Researcher: The target is protein farnesyltransferase/geranylgeranyltransferase type-1 subunit alpha.

Target sequence: MSNSDSDTESDALANQLEFSHRPEWADVVPIEQDDGPNPIVQIAYSDRFRETFDYMRACMKTNELSERTLDLTKTACQLNPANYTVWCYRRKILYHLKSDLNEELAFVGQIIKENPKNYQVHFIYFLTL

Starting minibinder: MFDFDFENVDEELAPILRQMREVKEKMTEEEREEFIDRVFEILMVAQEKGYSEDETFDGIQELIDEYREIVENR

Predicted structure:
């Protein structure tokens, strides 16, 4: 069964809401952030930021260590490189998949170049060595 | 190999990273993996609980001292 032209427009929007429009993620039920008692102070996060972390929370809850969660955590690390929990989860995935740590060092190095004042990413670089 | 610019690192962080490098070089692979897990635990708890940088770095320093004694006593 082929998709209609409206599905093509949905595909363009999926580049902004990546995971919810991809069939390979259909089995995951994203988990919304607990905003606590004051949601109006919540900074306006992009749809991509919110969706990425909703899916990450779901995958962390099931402790899924897979190629798709490696991709997910790459996006999450780029969106919030100061979050140690994301980096820790990503390290577990890298270890499980026996990933090439030289490629990871290159990735972390690029994030350092983009975020030179972020001491958290400097810790990550040293822990990856 | 990516070159790391220590001149852009916080004055308090740089000596911790240098000590971590020195001790990591003397660890076995099993010790290194355990050490890294414990560093992550300290960092994640500190971030979750809102500990100061001083409290966080003190915790990391204690862990470094523990592993330094391990590697130097064999």
């Amino acid at each position: 069964m082929s998709n209609s032209d409206s599905d093509t427009e949905s595909d363009a929007l999926a580049n902004q809401l990546e995971f919810s429009h991809r069939p390979e993620w259909a089995d995951v039920v994203p988990i919304e952030q607990d905003d606590g008692p004051n949601p109006i102070v919540q900074i306006a996060y992009s749809d991509r930021f919110r969706e990425t972390f909703d899916y990450m929370r779901a995958c962390m809850k099931t402790n899924e260590l897979s190629e798709r969660t490696l991709d997910l955590t790459k996006t999450a690390c780029q969106l919030n490189p100061a979050n140690y929990t994301v980096w820790c989860y990503r390290r577990k995935i890298l270890y499980h998949l026996k990933s090439d740590l030289n490629e990871e060092l290159a990735f972390v190095g690029q994030i350092i170049k983009e975020n030179p004042k972020n001491y958290q990413v400097h810790f990550i670089y040293f822990l990856t060595l | 190999m990516f070159d790391f610019d220590f001149e852009n690192v916080d004055e308090e962080l740089a000596p911790i990273l240098r000590q971590m490098r020195e001790v990591k070089e003397k660890m076995t692979e099993e010790e290194r993996e355990e050490f890294i897990d414990r560093v992550f635990e300290i960092l994640m708890v500190a971030q979750e609980k809102g500990y100061s940088e001083d409290e966080t770095f003190d915790g990391i320093q204690e862990l470094i001292d523990e592993y330094r004694e391990i590697v130097e006593n064999r």

Modeller: All structures and binding outcomes here are computed; none is measured.

Researcher: Is complex formation favoured or disfavoured by the binder swaps Met20Val and Gln47Val?

Modeller: Strongly disfavoured, in the prediction. Met20 in helix 1 rests on target Phe123, while Gln47 in helix 2 hydrogen-bonds to the target backbone at Ala82 and Tyr84. Valine is shorter, and its side chain cannot hydrogen-bond. The variant has no reliable placement, and either swap could be responsible.

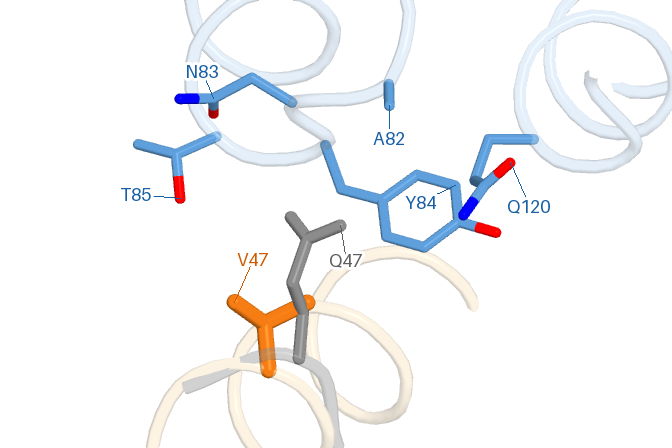
Gln47Val overlaid on the earlier pose near target Ala82 and Tyr84, with the old side chain gray, the new orange and target residues blue. Each close-up shows one of several predicted models, with close polar atoms joined by dashes; a bond that most other predictions lack is treated as absent in the text.

Researcher: Your verdict on Lys24Arg: a help, a hindrance, or neither?

Modeller: A predicted help, making this the incumbent, our best design so far. In helix 1, arginine keeps lysine's hydrogen bonds to the backbone of target Phe126 and Leu129, and also lies against both residues. Its broad guanidinium group probably supplies the extra surface.

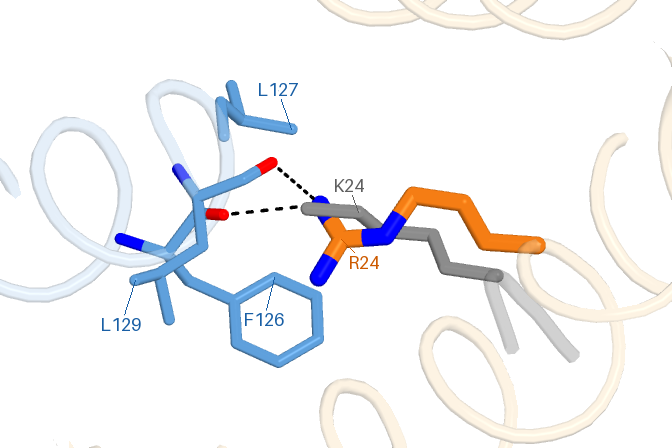
Lys24Arg beside target Phe126, Leu127 and Leu129.

Researcher: Is the Arg24Asn variant a weaker or stronger partner?

Modeller: Much weaker than the incumbent, as modelled. Arginine's bonds and packing disappear, presumably because asparagine cannot reach the target backbone. Binder Phe4 also loses target His122.

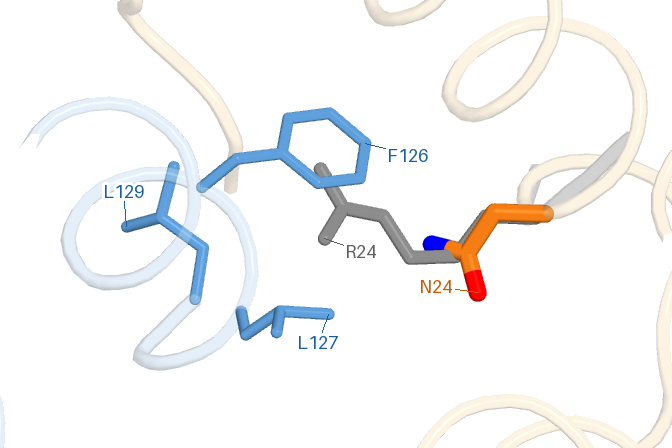
Arg24Asn with target Phe126, Leu127 and Leu129.

Researcher: Is binding favoured or disfavoured by Asn8Leu?

Modeller: Disfavoured, by prediction. Either residue at this loop position only grazes target His122, so leucine may add hydrophobic surface without burying it. Binder Phe2 also loses contact with target Asn102.

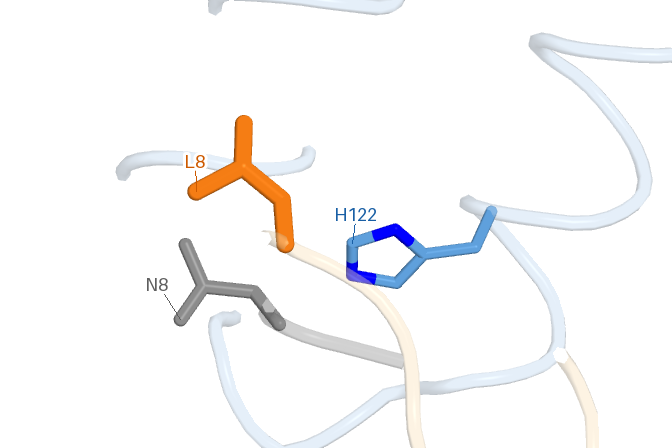
Asn8Leu near target His122.

Researcher: Do Leu43Pro and Met44Thr help or hinder?

Modeller: They hinder predicted binding severely. In helix 2, Leu43 touches target Tyr84 and Phe123, and Met44 covers target Tyr84, Thr85 and Cys88. No dependable complex emerges. Proline may break the helix and threonine has less reach, but their effects are not separated.

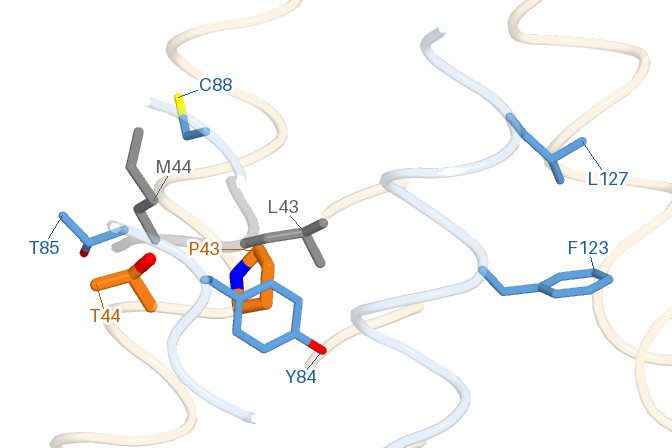
Leu43Pro and Met44Thr with target Tyr84, Thr85, Cys88 and Phe123.

Researcher: Do Arg24Val and Met44Phe make a weaker or stronger partner?

Modeller: A far weaker one is predicted, with its position on the target uncertain. Valine cannot reproduce arginine's hydrogen bonds, and a rigid ring may fit poorly where flexible methionine meets target Tyr84 and Cys88.

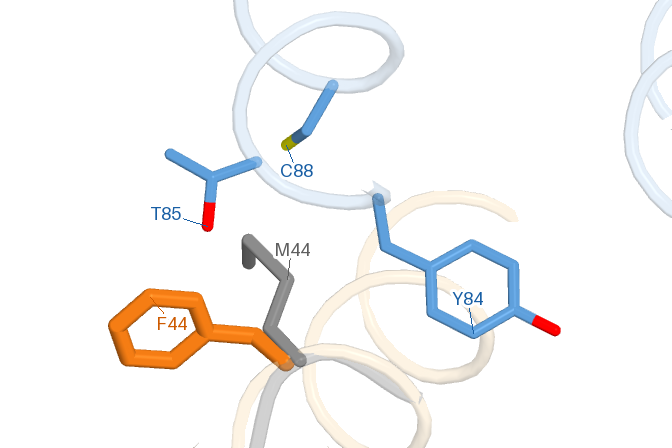
Met44Phe overlaid on the earlier pose near target Tyr84, Thr85 and Cys88.

Researcher: Is the complex favoured or disfavoured by Asp37Lys with Gln47Tyr?

Modeller: Heavily disfavoured, as computed. Asp37 in helix 2 forms a salt bridge with target Arg91, which lysine would probably repel. Tyrosine may be too bulky for glutamine's backbone-bonding site. Without a trustworthy pose, both explanations remain inferences.

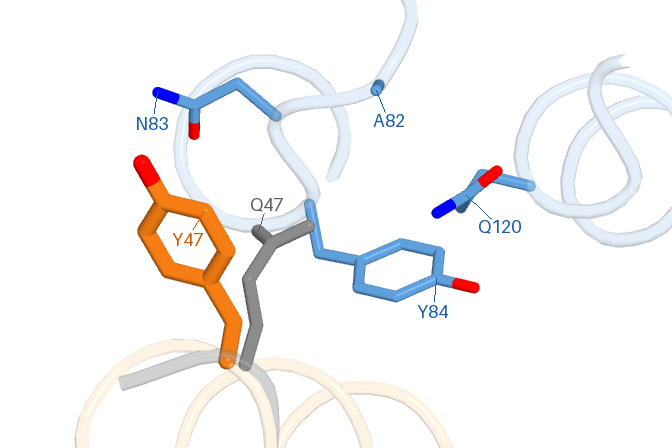
Gln47Tyr overlaid on the earlier pose near target Ala82 and Tyr84.

Researcher: What is your verdict on Phe4Val with Ile60Thr?

Modeller: A predicted hindrance. Loop residue Phe4 spans target His122, Tyr125, Phe126 and Leu129, whereas valine reaches only Tyr125. In helix 3, threonine retains isoleucine's contact with target Phe123 but is more polar. Losing the ring is a plausible cause, though not an isolated one.

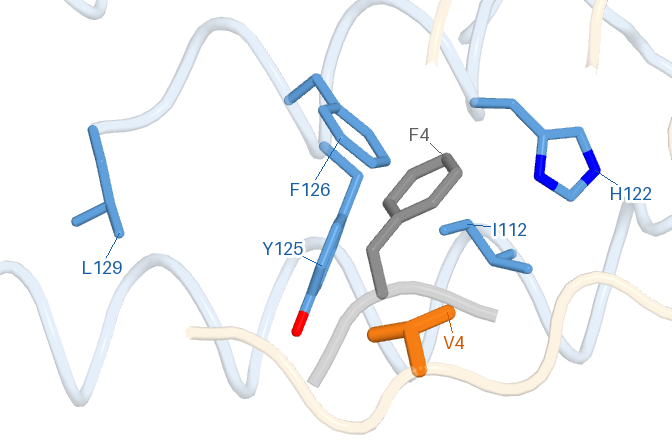
Phe4Val with target His122, Tyr125, Phe126 and Leu129.

Researcher: Is the variant with Phe40Asp and Gln47Arg weaker or stronger?

Modeller: Far weaker, the prediction says, and it finds no convincing placement. Phe40 in helix 2 nestles among target Trp87, Cys88, Arg91, Ile124 and Leu127. Burying aspartate's charge in that largely hydrophobic site is probably costly, and arginine may disrupt glutamine's hydrogen bonds.

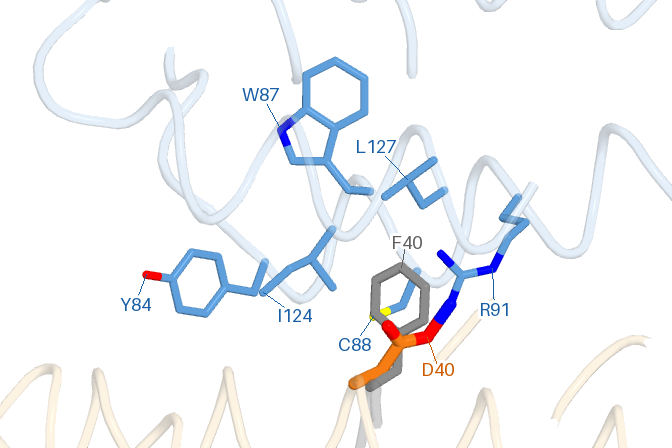
Phe40Asp with target Trp87, Cys88, Arg91, Ile124 and Leu127.

Researcher: Is association favoured or disfavoured by Phe4Tyr with Asn8Leu?

Modeller: Favoured in the prediction, so both join Arg24 in the incumbent. Tyr4 keeps a ring against target His122, Tyr125 and Phe126 and adds a hydrogen bond to that histidine, which binder Leu8 now presses against too. Since Asn8Leu alone hurts, tyrosine probably supplies the benefit, by itself or by helping leucine settle.

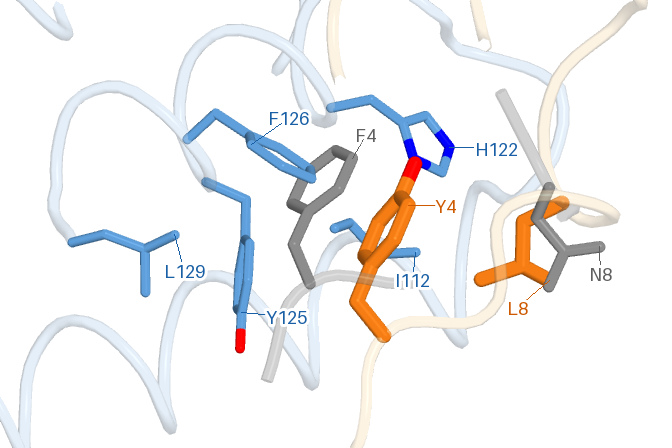
Phe4Tyr and Asn8Leu with target His122, Tyr125 and Phe126.

Researcher: Are Arg21Gln and Glu53Lys a help or a hindrance?

Modeller: A large hindrance, as modelled. Arg21 in helix 1 leans on target Phe126, while glutamine makes no lasting contact. Lys53 in helix 3 still meets target Tyr119, but the binder shifts, and its Arg24 loses the bond to target Leu129.

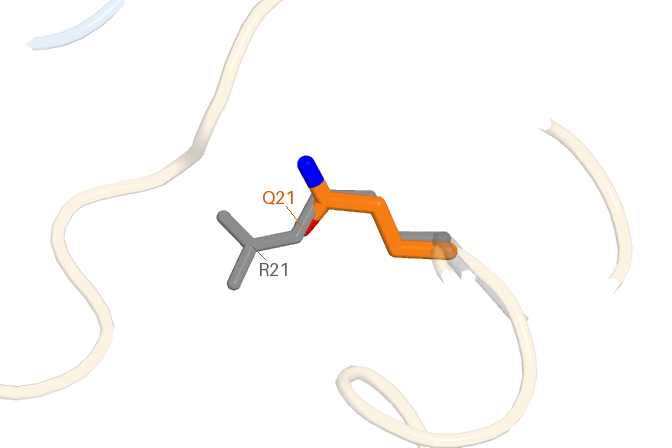
Arg21Gln, with the old binder overlaid on the new pose.

Researcher: Does Glu53Lys alone make a weaker or stronger partner?

Modeller: A much weaker one, by prediction, with no reliable pose. This swap therefore does harm even with Arg21 intact. Charge reversal may matter, but glutamate's contact with target Tyr119 does not explain so large an effect.

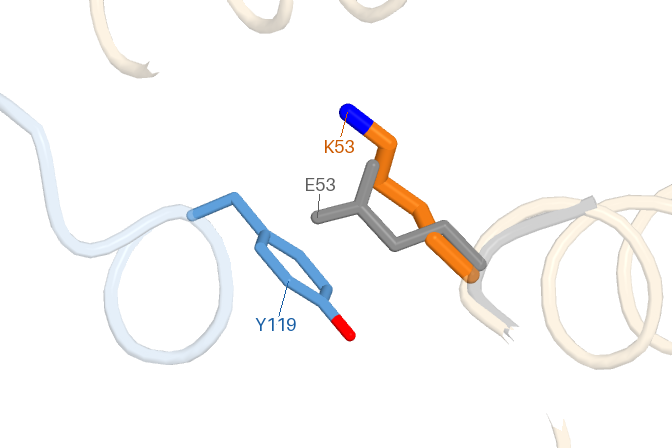
Glu53Lys overlaid on the earlier pose near target Tyr119.

Researcher: Is binding favoured or disfavoured by Phe2Arg with Glu25Asn?

Modeller: Disfavoured, as computed. Neither loop position 2 nor helix 1 position 25 holds a persistent target contact in the incumbent or the variant, so the contacts offer no explanation.

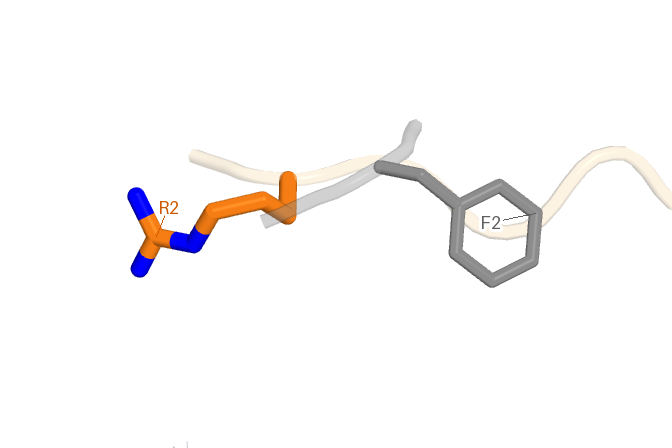
Phe2Arg, with the old binder overlaid on the new pose.

Researcher: Your verdict on Phe6Gln with Val9Phe?

Modeller: A predicted hindrance. In the binder's loop, Phe6 touches target Phe126 and Val9 touches target His122. Neither replacement keeps its contact, and binder Leu8 leaves the histidine too. New contacts elsewhere, including binder Tyr4 with target Ile112, apparently do not compensate.

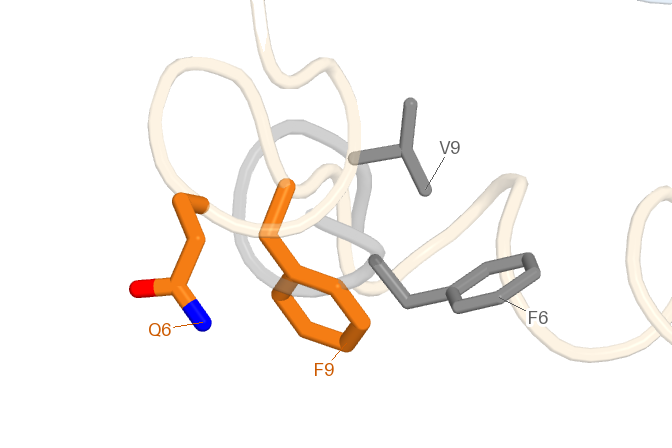
Phe6Gln and Val9Phe, with the old binder overlaid on the new pose.

Researcher: Is the variant with Val39Ala and Ile60Val weaker or stronger?

Modeller: Stronger, the prediction indicates, and both swaps enter the incumbent. Ala39 in helix 2 still meets target Leu127, and Val60 still meets target Phe123. Binder Met20 gains target Phe126, although Arg24 loses its bond to target Leu129. Smaller hydrophobic side chains may let the helices settle differently, but neither swap earns the credit alone.

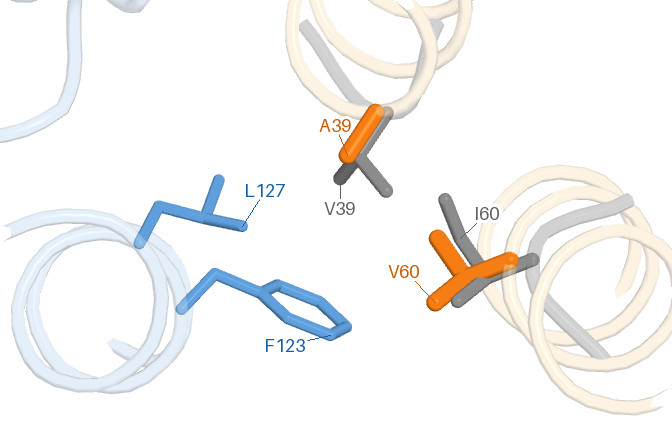
Val39Ala and Ile60Val with target Phe123 and Leu127.

Researcher: Is complex formation favoured or disfavoured by Arg24Met with Phe40Met?

Modeller: Strongly disfavoured, as modelled. Met24 only brushes target Phe126, losing arginine's hydrogen bond. Met40 keeps target Cys88, Ile124 and Leu127 but loses Trp87 and Arg91. Hydrophobicity alone seems insufficient at one or both positions.

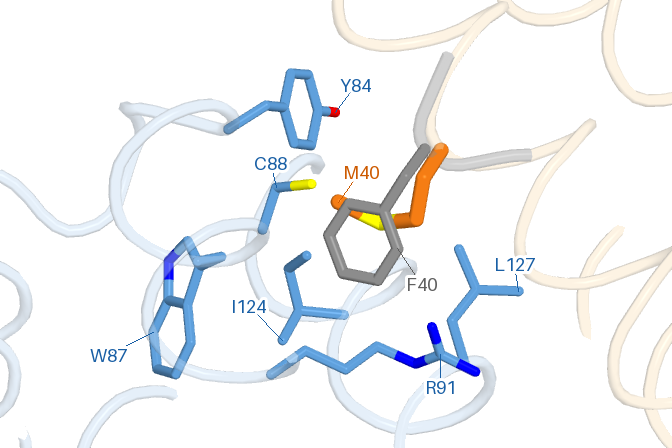
Phe40Met with target Trp87, Cys88, Arg91, Ile124 and Leu127.

Researcher: Does Tyr4Glu help or hinder?

Modeller: It hinders predicted binding. Glutamate loses tyrosine's packing and its hydrogen bond to target His122, and binder Leu8 loses that histidine as well. This suggests that the ring anchors the loop.

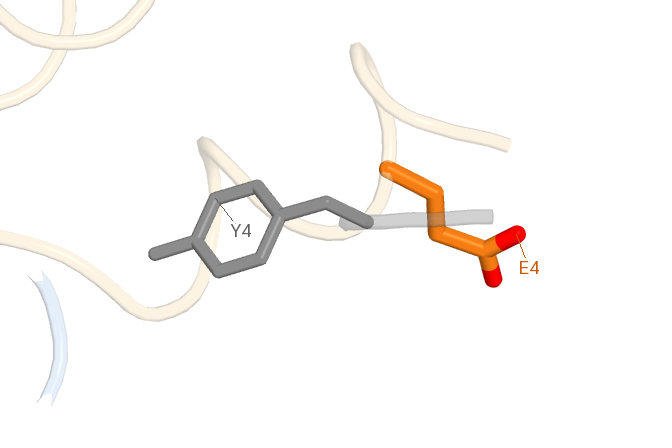
Tyr4Glu, with the old binder overlaid on the new pose.

Researcher: Do Phe40Tyr and Tyr51Leu make a weaker or stronger partner?

Modeller: A far weaker one is predicted. Tyr40 merely skims target Tyr84 and Ile124 instead of filling phenylalanine's site, perhaps because its hydroxyl is hard to bury. Loop position 51 has no stable target contact either way, though its swap could affect the fold.

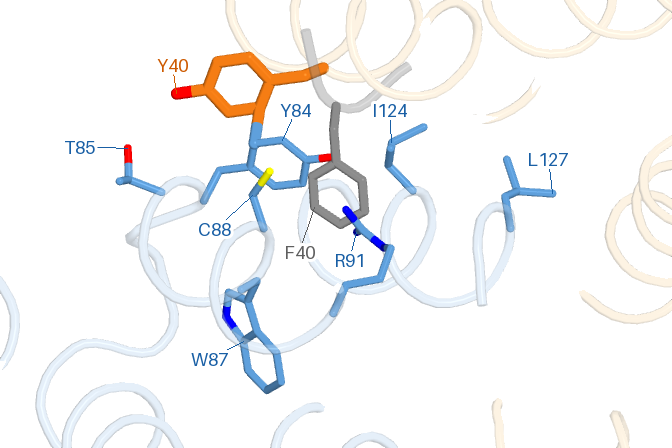
Phe40Tyr with target Tyr84, Trp87, Ile124 and Leu127.

Researcher: Which design is best overall?

Modeller: The one carrying Phe4Tyr, Asn8Leu, Lys24Arg, Val39Ala and Ile60Val. Its predicted binding is far better than the starting design's, and its interface is confidently modelled.

Final sequence: MFDYDFELVDEELAPILRQMREVREKMTEEEREEFIDRAFEILMVAQEKGYSEDETFDGVQELIDEYREIVENR

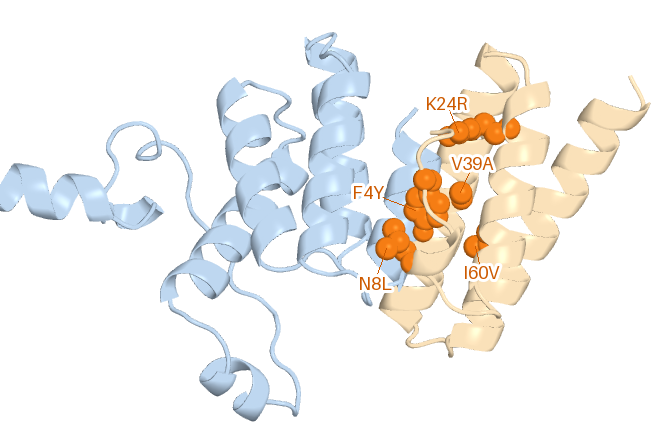
The final complex, with the target pale blue, the binder pale orange and side chains that differ from the start as orange spheres.

Researcher: What does this target want from a binder?

Modeller: The predictions favour hydrophobic cover over target Phe123 and Phe126, supplied by binder residues including Leu13, Leu17, Met20 and Phe57. In helix 2, they favour Phe40 in the site lined by target Trp87 and Ile124, Leu43 and Met44 against target Tyr84, and Gln47 bonding to the nearby backbone, although that evidence comes from paired swaps.

They also favour a long hydrogen-bond donor, arginine, at binder position 24, and an aromatic ring at 4, preferably tyrosine with Leu8 beside target His122. Smaller hydrophobic residues at 39 and 60 work well together. They argue against lysine at 53, a short side chain at 24 and glutamate at 4, and less conclusively against polar groups at 40, proline in helix 2 and replacing the loop's Phe6 and Val9.